# Editing a nanobody against an HPt domain-containing protein

The target was an HPt domain-containing protein from Algimonas.

Target sequence: MSERQIDFDHLNKYVGGDVALTREIFGLFVHQTEMWGRGLDPASDDDVWESVTHSLKGSAKAVGAVNLATLCEAAEALVGDKRRMGARDVAVQNIEFAIEQIRTEIQRWEHAQSLKDLRGE

Starting nanobody, numbered sequentially along the chain: QVQLQESGGGLVQAGGSLRLSCAGSGRTDSILLNAWFRQAPGKEREFVSSIIVDDGSTVYRDSVKGRFTIARDNAANAVYLQMNSLKPEDTAVYYCAALLSDDFRFYWGQGTQVTVSS

This is the structural model for those sequences.
């Protein structure tokens, strides 16, 4: 079984099922992950790496993306003595894949809303 | 973190107007979106309006479109909700909210009571 990446029950706690606000939140999520994702570089200084992974973790938590949030938290710790060779490269690949899955889920949600709009629902 | 303080609530007759204000302090440079929510007695909190800080685009709940206007004063870090043609069903505690870029979480004010009498 495939699992949803977005926890809609969590999201609805503050959007209340409002489609227009949800669409705005998803648009901000896509924009934020695009901007911070460009800074997700294994060669970054520890402070930059921590800042980027921390921001991505926040974006994940806002939409209830537990898998992405977990990946970002683990990546955030890859600094100082815990900065092992290759570990950041793996973290980037996993984070980028998780973000892509969430973006695909947002696109599916948007398509479903468009169908509801055409049917007057 | 950010602190939000609403003001401007009160008692008004149906058809009247009120202007709500929300003053922000703290990490206000990180705000992506401001919003107003409301909660009537015995009901769940519901979205009213939002404004994106970066481009000023706005969203309104259908039942308030054309009656309510959200605005933001970037220099003052203040958000307003102009409420015209008020109806008894607009009676609620109104909450200001901000979504921050740092952690992508909503922060909430304490709320201000709006009461619309028939």
């Amino acid at each position: 079984m495939s699992e949803r990446q977005i926890d809609f029950d969590h999201l609805n706690k503050y959007v209340g099922g409002d489609v227009a606000l949800t669409r705005e939140i998803f648009g901000l999520f896509v924009h934020q992950t695009e901007m911070w994702g460009r800074g997700l570089d294994p060669a970054s200084d520890d402070d930059v790496w921590e800042s980027v992974t921390h921001s991505l973790k926040g974006s994940a938590k806002a939409v209830g993306a537990v898998n992405l949030a977990t990946l970002c938290e683990a990546a955030e710790a890859l600094v100082g003595d815990k900065r092992r060779m290759g570990a950041r490269d793996v973290a980037v690949q996993n984070i980028e894949f998780a973000i892509e899955q969430i973006r695909t889920e947002i696109q599916r949600w948007e398509h479903a809303q468009s169908l509801k709009d055409l049917r007057g629902e | 973190q950010v602190q939000l303080q609403e003001s401007g609530g009160g008692l008004v007759q149906a058809g009247g107007s009120l202007r709500l204000s929300c003053a922000g302090s703290g990490r206000t440079d990180s705000i992506l979106l401001n919003a107003w929510f409301r909660q009537a007695p015995g009901k769940e909190r519901e979205f009213v309006s939002s404004i994106i800080v970066d481009d000023g685009s706005t969203v309104y709940r259908d039942s308030v479109k054309g009656r309510f206007t959200i605005a933001r004063d970037n220099a003052a870090n203040a958000v307003y909700l102009q409420m015209n043609s008020l109806k008894p069903e607009d009676t609620a505690v109104y909450y200001c909210a901000a979504l921050l870029s740092d952690d992508f979480r909503f922060y909430w004010g304490q709320g201000t009571q709006v009461t619309v009498s028939s």

Every structure and binding outcome described here was predicted by computation, and none was measured.

## CDR3 and CDR2

The first design put glutamine in place of Leu99 and proline in place of Asp103, both in the binder's CDR3. It ranked lower than the starting nanobody, which remained the incumbent, the best design so far. The model could not place either molecule reliably on the target, so no contacts explained the difference.

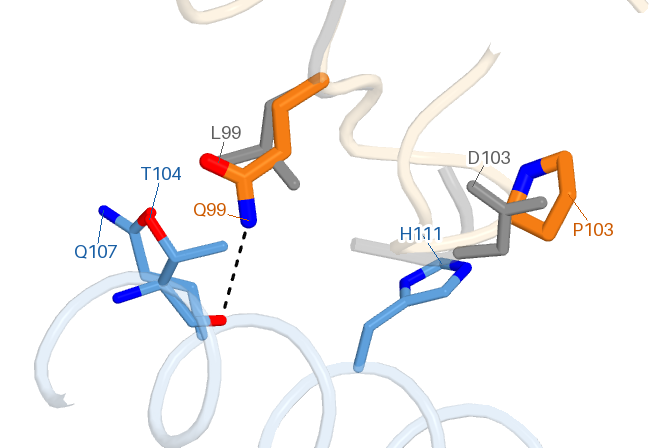
Binder Gln99 and Pro103 near target Thr104, Gln107 and His111, with the old binder overlaid on the new pose, old side chains in gray, new ones in orange and target residues in blue. Each close-up shows one of several predicted models, with close polar atoms joined by dashes; a bond that most other predictions lack is treated as absent in the text.

With glycine in place of Ser101 and leucine in place of Phe106, again in CDR3, the next design scored below the incumbent. The edits removed a hydroxyl group and an aromatic ring from the binder, but its position on the target stayed too uncertain to link either loss to a contact.

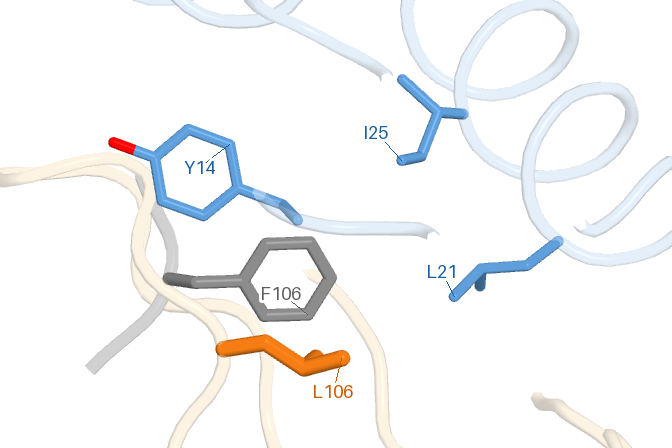
Leucine in place of binder Phe106, with target Tyr14, Leu21 and Ile25.

In the binder's CDR2, arginine in place of both Ser57 and Val59 was expected to reduce affinity. Two compact, neutral side chains became long and positively charged. Arginine can pair with acidic residues, but no dependable binding geometry emerged to support such a pairing.

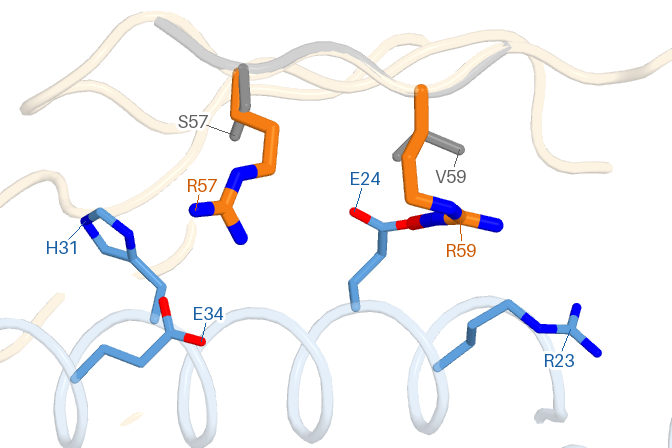
Binder Arg57 and Arg59 near target Arg23, Glu24, His31 and Glu34, with the old binder overlaid on the new pose.

Glutamine in place of Ile52 and glutamate in place of Asp103 made the nanobody less likely to bind, by the model. One edit turned a hydrophobic CDR2 position polar, and the other lengthened an acidic side chain in CDR3. How the binder met the target remained unresolved.

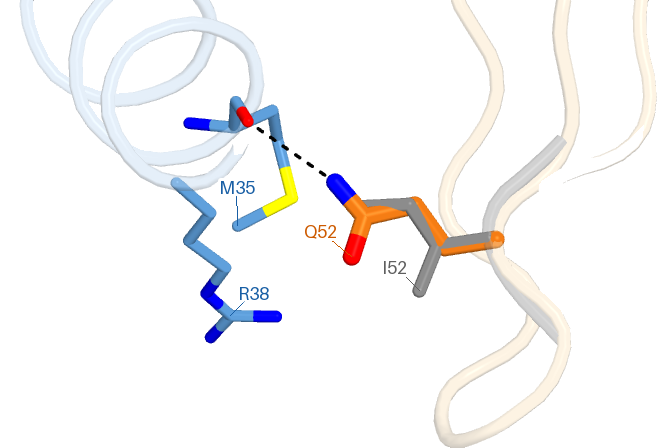
Glutamine in place of binder Ile52 near target Met35 and Arg38, with the old binder superimposed on the new pose.

The binder next received isoleucine in place of Leu99 and valine in place of Asp103, and the predicted effect was negative. Both new side chains branch close to the backbone, which can restrict a loop's shape. Without a trustworthy complex, that was only a possible explanation.

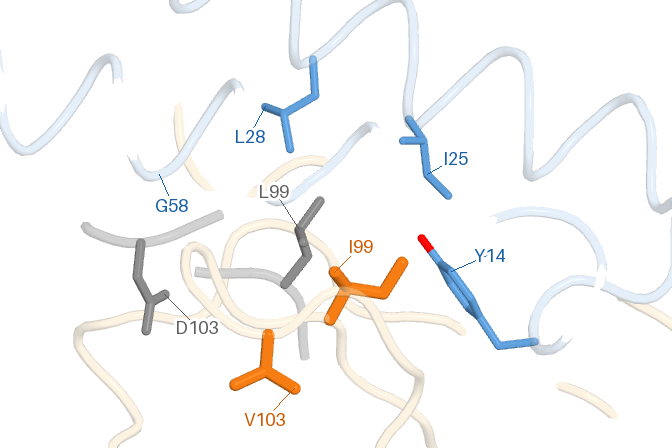
Binder Ile99 and Val103, with target Tyr14, Ile25, Leu28 and Gly58.

A design with methionine in place of Ser50 and phenylalanine in place of Leu99 ranked lower. Both edits added hydrophobic bulk to the binder's loops. Bulk generally helps only where it fits the opposing surface, and the model found no convincing fit.

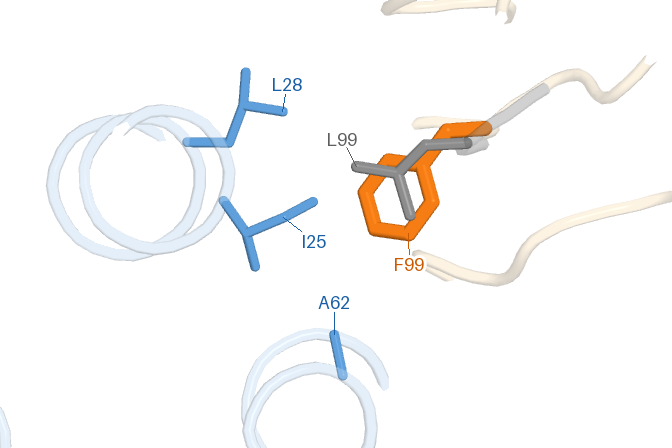
Phenylalanine in place of binder Leu99, with target Ile25, Leu28 and Ala62.

Histidine in place of Ile52, paired with glutamine in place of Asp103, scored below the incumbent and left the binding mode undefined. Every design that had replaced binder Asp103 had now fared worse, although each carried a second edit that could have been responsible.

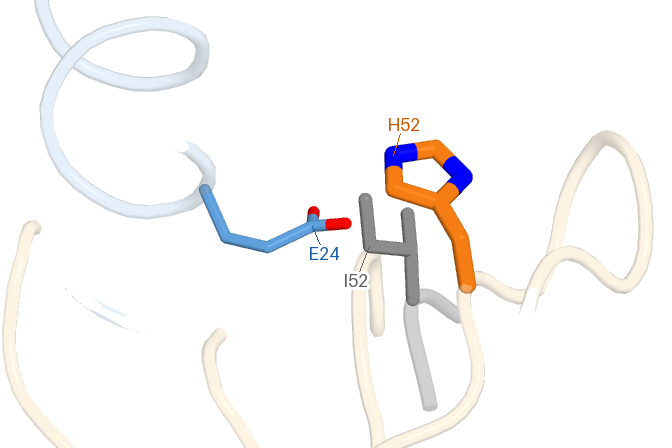
Histidine in place of binder Ile52, with target Glu24.

## Across the three loops

Arginine in place of both Leu32 in CDR1 and Ser50 in CDR2 gave a nanobody that was less likely to bind, by the model. Charged groups are costly to bury without a partner, but the predicted complex was too doubtful to show whether that applied here.

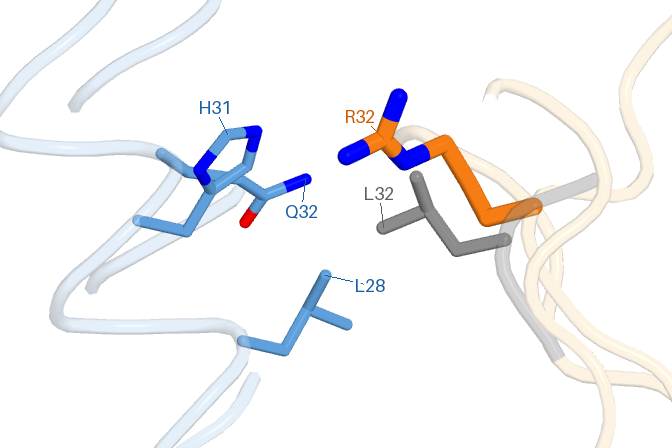
Arginine in place of binder Leu32, with target Leu28, His31 and Gln32.

For threonine in place of Val59 and asparagine in place of Phe104, the predicted effect was negative. Both edits made hydrophobic binder positions polar, the first with little change in shape and the second with the loss of a large ring. No reliable contacts were available for comparison.

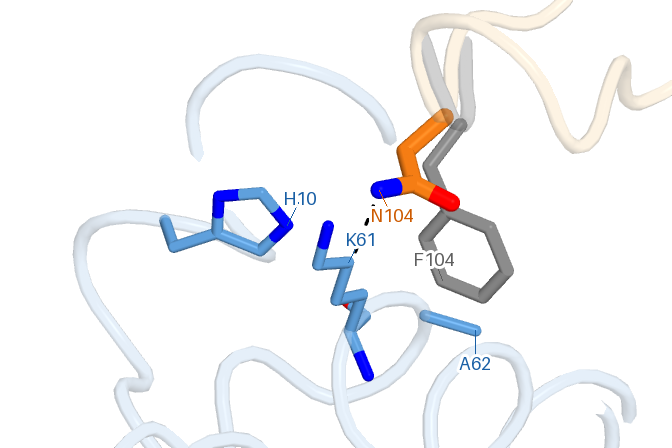
Asparagine in place of binder Phe104 near target His10, Lys61 and Ala62, with the old binder overlaid on the new pose.

Alanine in place of Asp54 and threonine in place of Asp55 left the ranking essentially unchanged, and the incumbent was kept. Removing two negative charges from the binder's CDR2 apparently mattered little in this background, where the docking stayed uncertain.

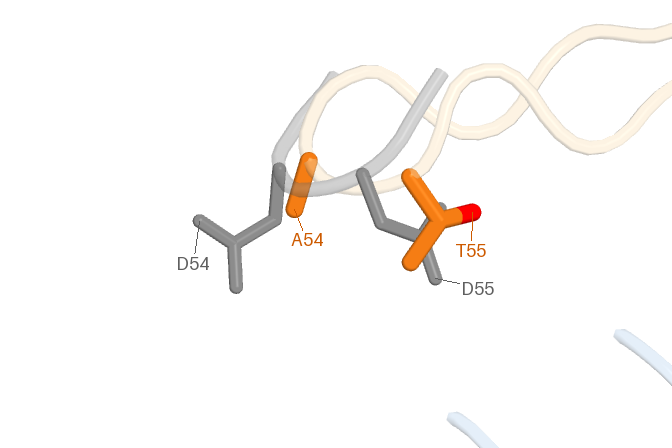
Alanine and threonine in place of binder Asp54 and Asp55, with no target residue near enough to draw.

Glutamate in place of Asp103, together with leucine in place of Phe104, was expected to reduce affinity. The binder kept an acidic residue beside a hydrophobic one, so size or shape may have mattered. The model offered no firm placement against which to check this.

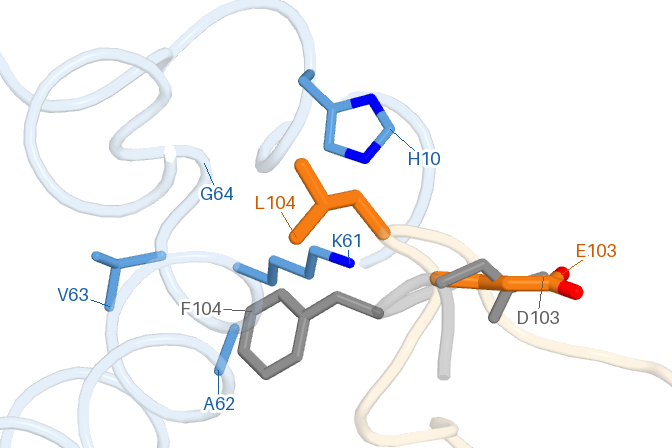
Binder Glu103 and Leu104 near target His10, Lys61, Ala62, Val63 and Gly64, with the old binder superimposed on the new pose.

Another design combined threonine in place of Leu32 with methionine in place of Phe104, and it ranked lower. The binder lost hydrophobic surface in CDR1 and traded a rigid ring for a flexible chain in CDR3. Its orientation remained in doubt, and the two effects could not be separated.

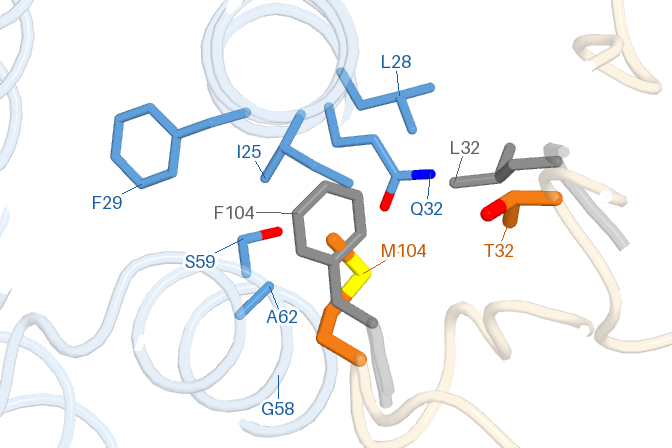
Binder Thr32 and Met104, with target Ile25, Leu28, Phe29, Gln32, Gly58, Ser59 and Ala62.

With asparagine in place of Ile52 and serine in place of Asp102, the next design ranked higher and became the incumbent. Unlike the starting nanobody, it had an interpretable position on the target. Binder Asn52 formed a hydrogen bond to target Glu24, while binder Ser102 grazed target Ser55.

An amide can donate a hydrogen bond to a carboxylate, which isoleucine cannot. Yet glutamine and histidine are donors too, and both had appeared at position 52 in lower-ranked designs. Asparagine's shorter reach may have suited the site, or the accompanying edits may have made the difference.

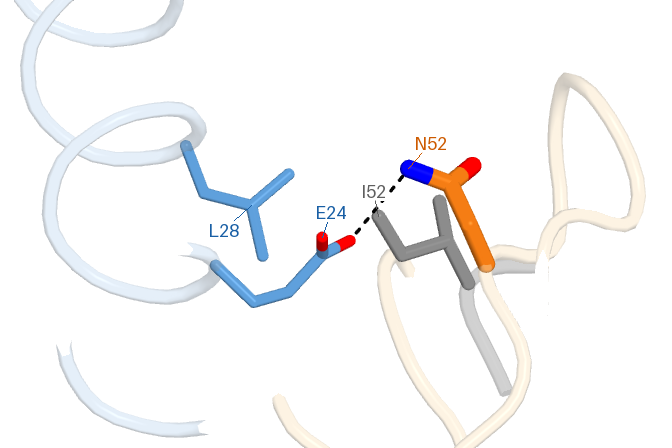
Asparagine in place of binder Ile52, with target Glu24 and Leu28.

Glycine in place of Ser30 and threonine in place of Ser57 gave a design that scored above this incumbent, and both edits were carried forward. Binder position 30 made no consistent target contact before or after. Binder Thr57 lightly touched target Glu24, whereas the serine had lacked a steady partner.

Other changes appeared in CDR3, where binder Ser101 gained a hydrogen bond to target Gln32 and binder Phe104 came to rest against target Ile25. The benefit may therefore have been indirect, with glycine's backbone freedom or threonine's extra methyl group adjusting how the loops sat.

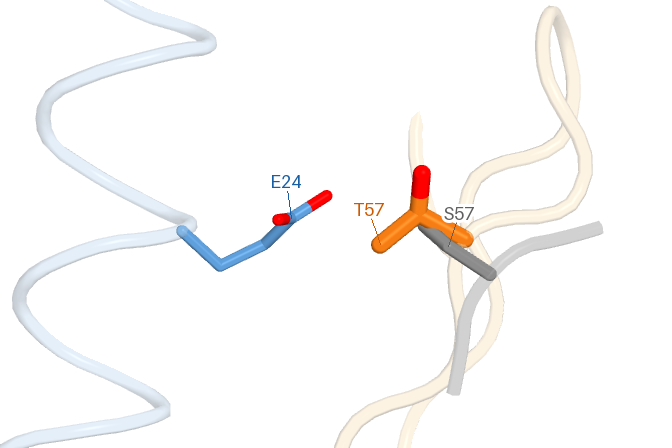
Threonine in place of binder Ser57, with target Glu24.

## CDR3 and the target helices

Methionine in place of both Leu99 and Phe104 was expected to enhance affinity greatly, and this design became the incumbent. Binder Leu99 had only brushed target Ile25 and Leu28, whereas Met99 packed against Ile25. Binder Met104 kept the phenylalanine's contacts with target Leu28, Phe29, Gln32, Ser59 and Ala62 but gave up Ile25, as did binder Phe106.

Packing on target Ile25 thus passed to binder position 99. Methionine is hydrophobic, unbranched and flexible, so the pair plausibly followed the helical surface more closely. Neither edit could take sole credit, and Met104 had earlier appeared with Thr32 in a lower-ranked design, so it did not guarantee a gain.

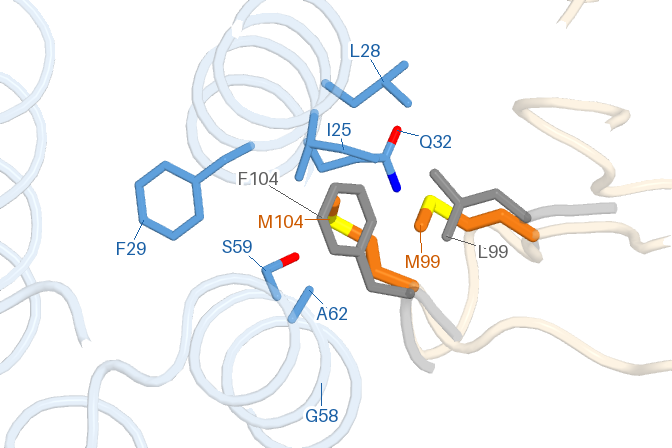
Binder Met99 and Met104, with target Ile25, Leu28, Phe29, Gln32, Gly58, Ser59 and Ala62.

A design with threonine in place of Asn52 and leucine in place of Met99 scored far below the incumbent. Binder Thr52 retained the hydrogen bond to target Glu24, but the restored leucine again made only glancing contact with target Ile25 and Leu28. The loss of methionine's packing was the more visible cause and agreed with the preceding result, although a cost from threonine could not be excluded.

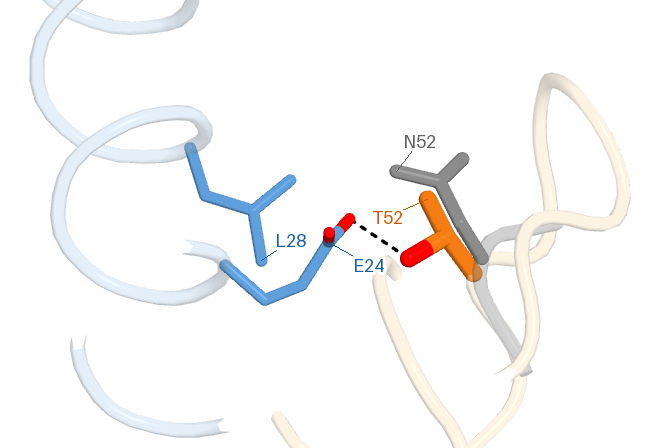
Threonine in place of binder Asn52, with target Glu24 and Leu28.

Alanine in place of Val59 and tyrosine in place of Asp103 had a strongly negative predicted effect, and neither was kept. Binder Val59 had nestled against target Ala20, which the smaller alanine scarcely reached. Binder Asp103 had skimmed target Gly58 and Ser59, and tyrosine made similarly slight contact with target His54 and Gly58. The design seemed to surrender hydrophobic packing in CDR2 while gaining little from the ring in CDR3.

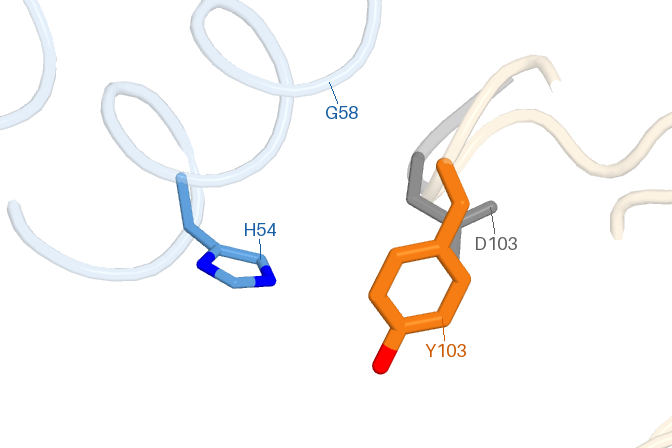
Tyrosine in place of binder Asp103, with target His54 and Gly58.

With threonine in place of Ser102 and arginine in place of Met104, the nanobody was far less likely to bind, by the model, and the incumbent stood. Binder Ser102 had made a backbone hydrogen bond to target Ser55, and binder Met104 had covered the patch around target Leu28, Phe29 and Ala62. After the edits, the model could no longer dock the binder with confidence. A charge on that largely nonpolar patch was a plausible cause, though threonine may also have disturbed the loop.

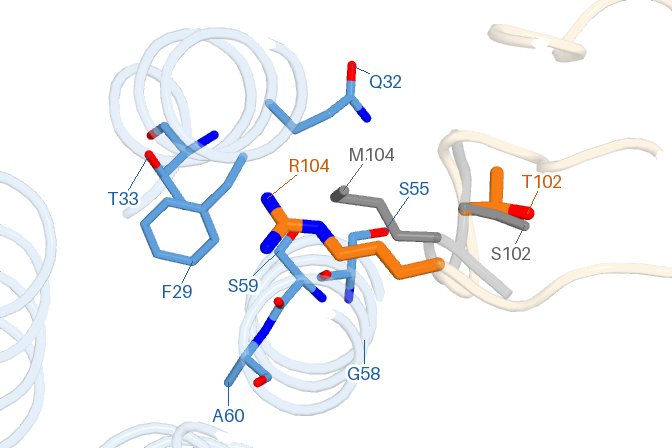
Binder Thr102 and Arg104 laid onto the earlier design's pose, near target Phe29, Gln32, Thr33, Ser55, Gly58, Ser59 and Ala60.

## The interface as a whole

The best design overall differed from the start by Gly30, Asn52, Thr57, Met99, Ser102 and Met104. It ranked far higher than the starting nanobody, and its interface was predicted with moderate confidence.

Final sequence: QVQLQESGGGLVQAGGSLRLSCAGSGRTDGILLNAWFRQAPGKEREFVSSINVDDGTTVYRDSVKGRFTIARDNAANAVYLQMNSLKPEDTAVYYCAAMLSSDMRFYWGQGTQVTVSS

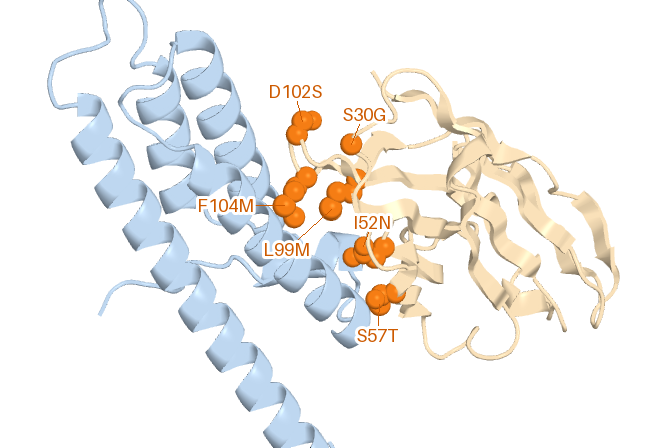
The final complex, with the target in pale blue, the binder in pale orange and the side chains that differ from the start as orange spheres.

Against this mostly helical site, the predictions favored flexible hydrophobic side chains in CDR3: binder Met99 on target Ile25, and binder Met104 across target Leu28, Phe29, Gln32, Ser59 and Ala62. Unedited hydrophobic residues extended the packing. Binder Leu32 lay against target Leu28 and Gln32, and binder Leu33 against target Glu24 and Leu28. The binder's framework Phe47 met target Asp18 and Leu21, while its Val59 and Phe106 met target Ala20 and Tyr14, respectively.

Small polar residues supplied the hydrogen bonds in the favored design. Binder Asn52 engaged target Glu24, binder Ser101 made backbone and side-chain bonds with target Gln32, and binder Ser102 made a backbone bond with target Ser55.

The predictions disfavored designs with a polar or charged residue at binder position 104 or 32, a polar or smaller residue at 59, or a return to leucine at 99. They also disfavored every design that introduced arginine or replaced binder Asp103, although that aspartate's light contacts did not explain why. Because all edits came in pairs, these preferences were inferred from combinations. Taken together, they favored close hydrophobic packing around target Ile25 and Leu28, with compact hydrogen-bonding partners for target Glu24, Gln32 and Ser55.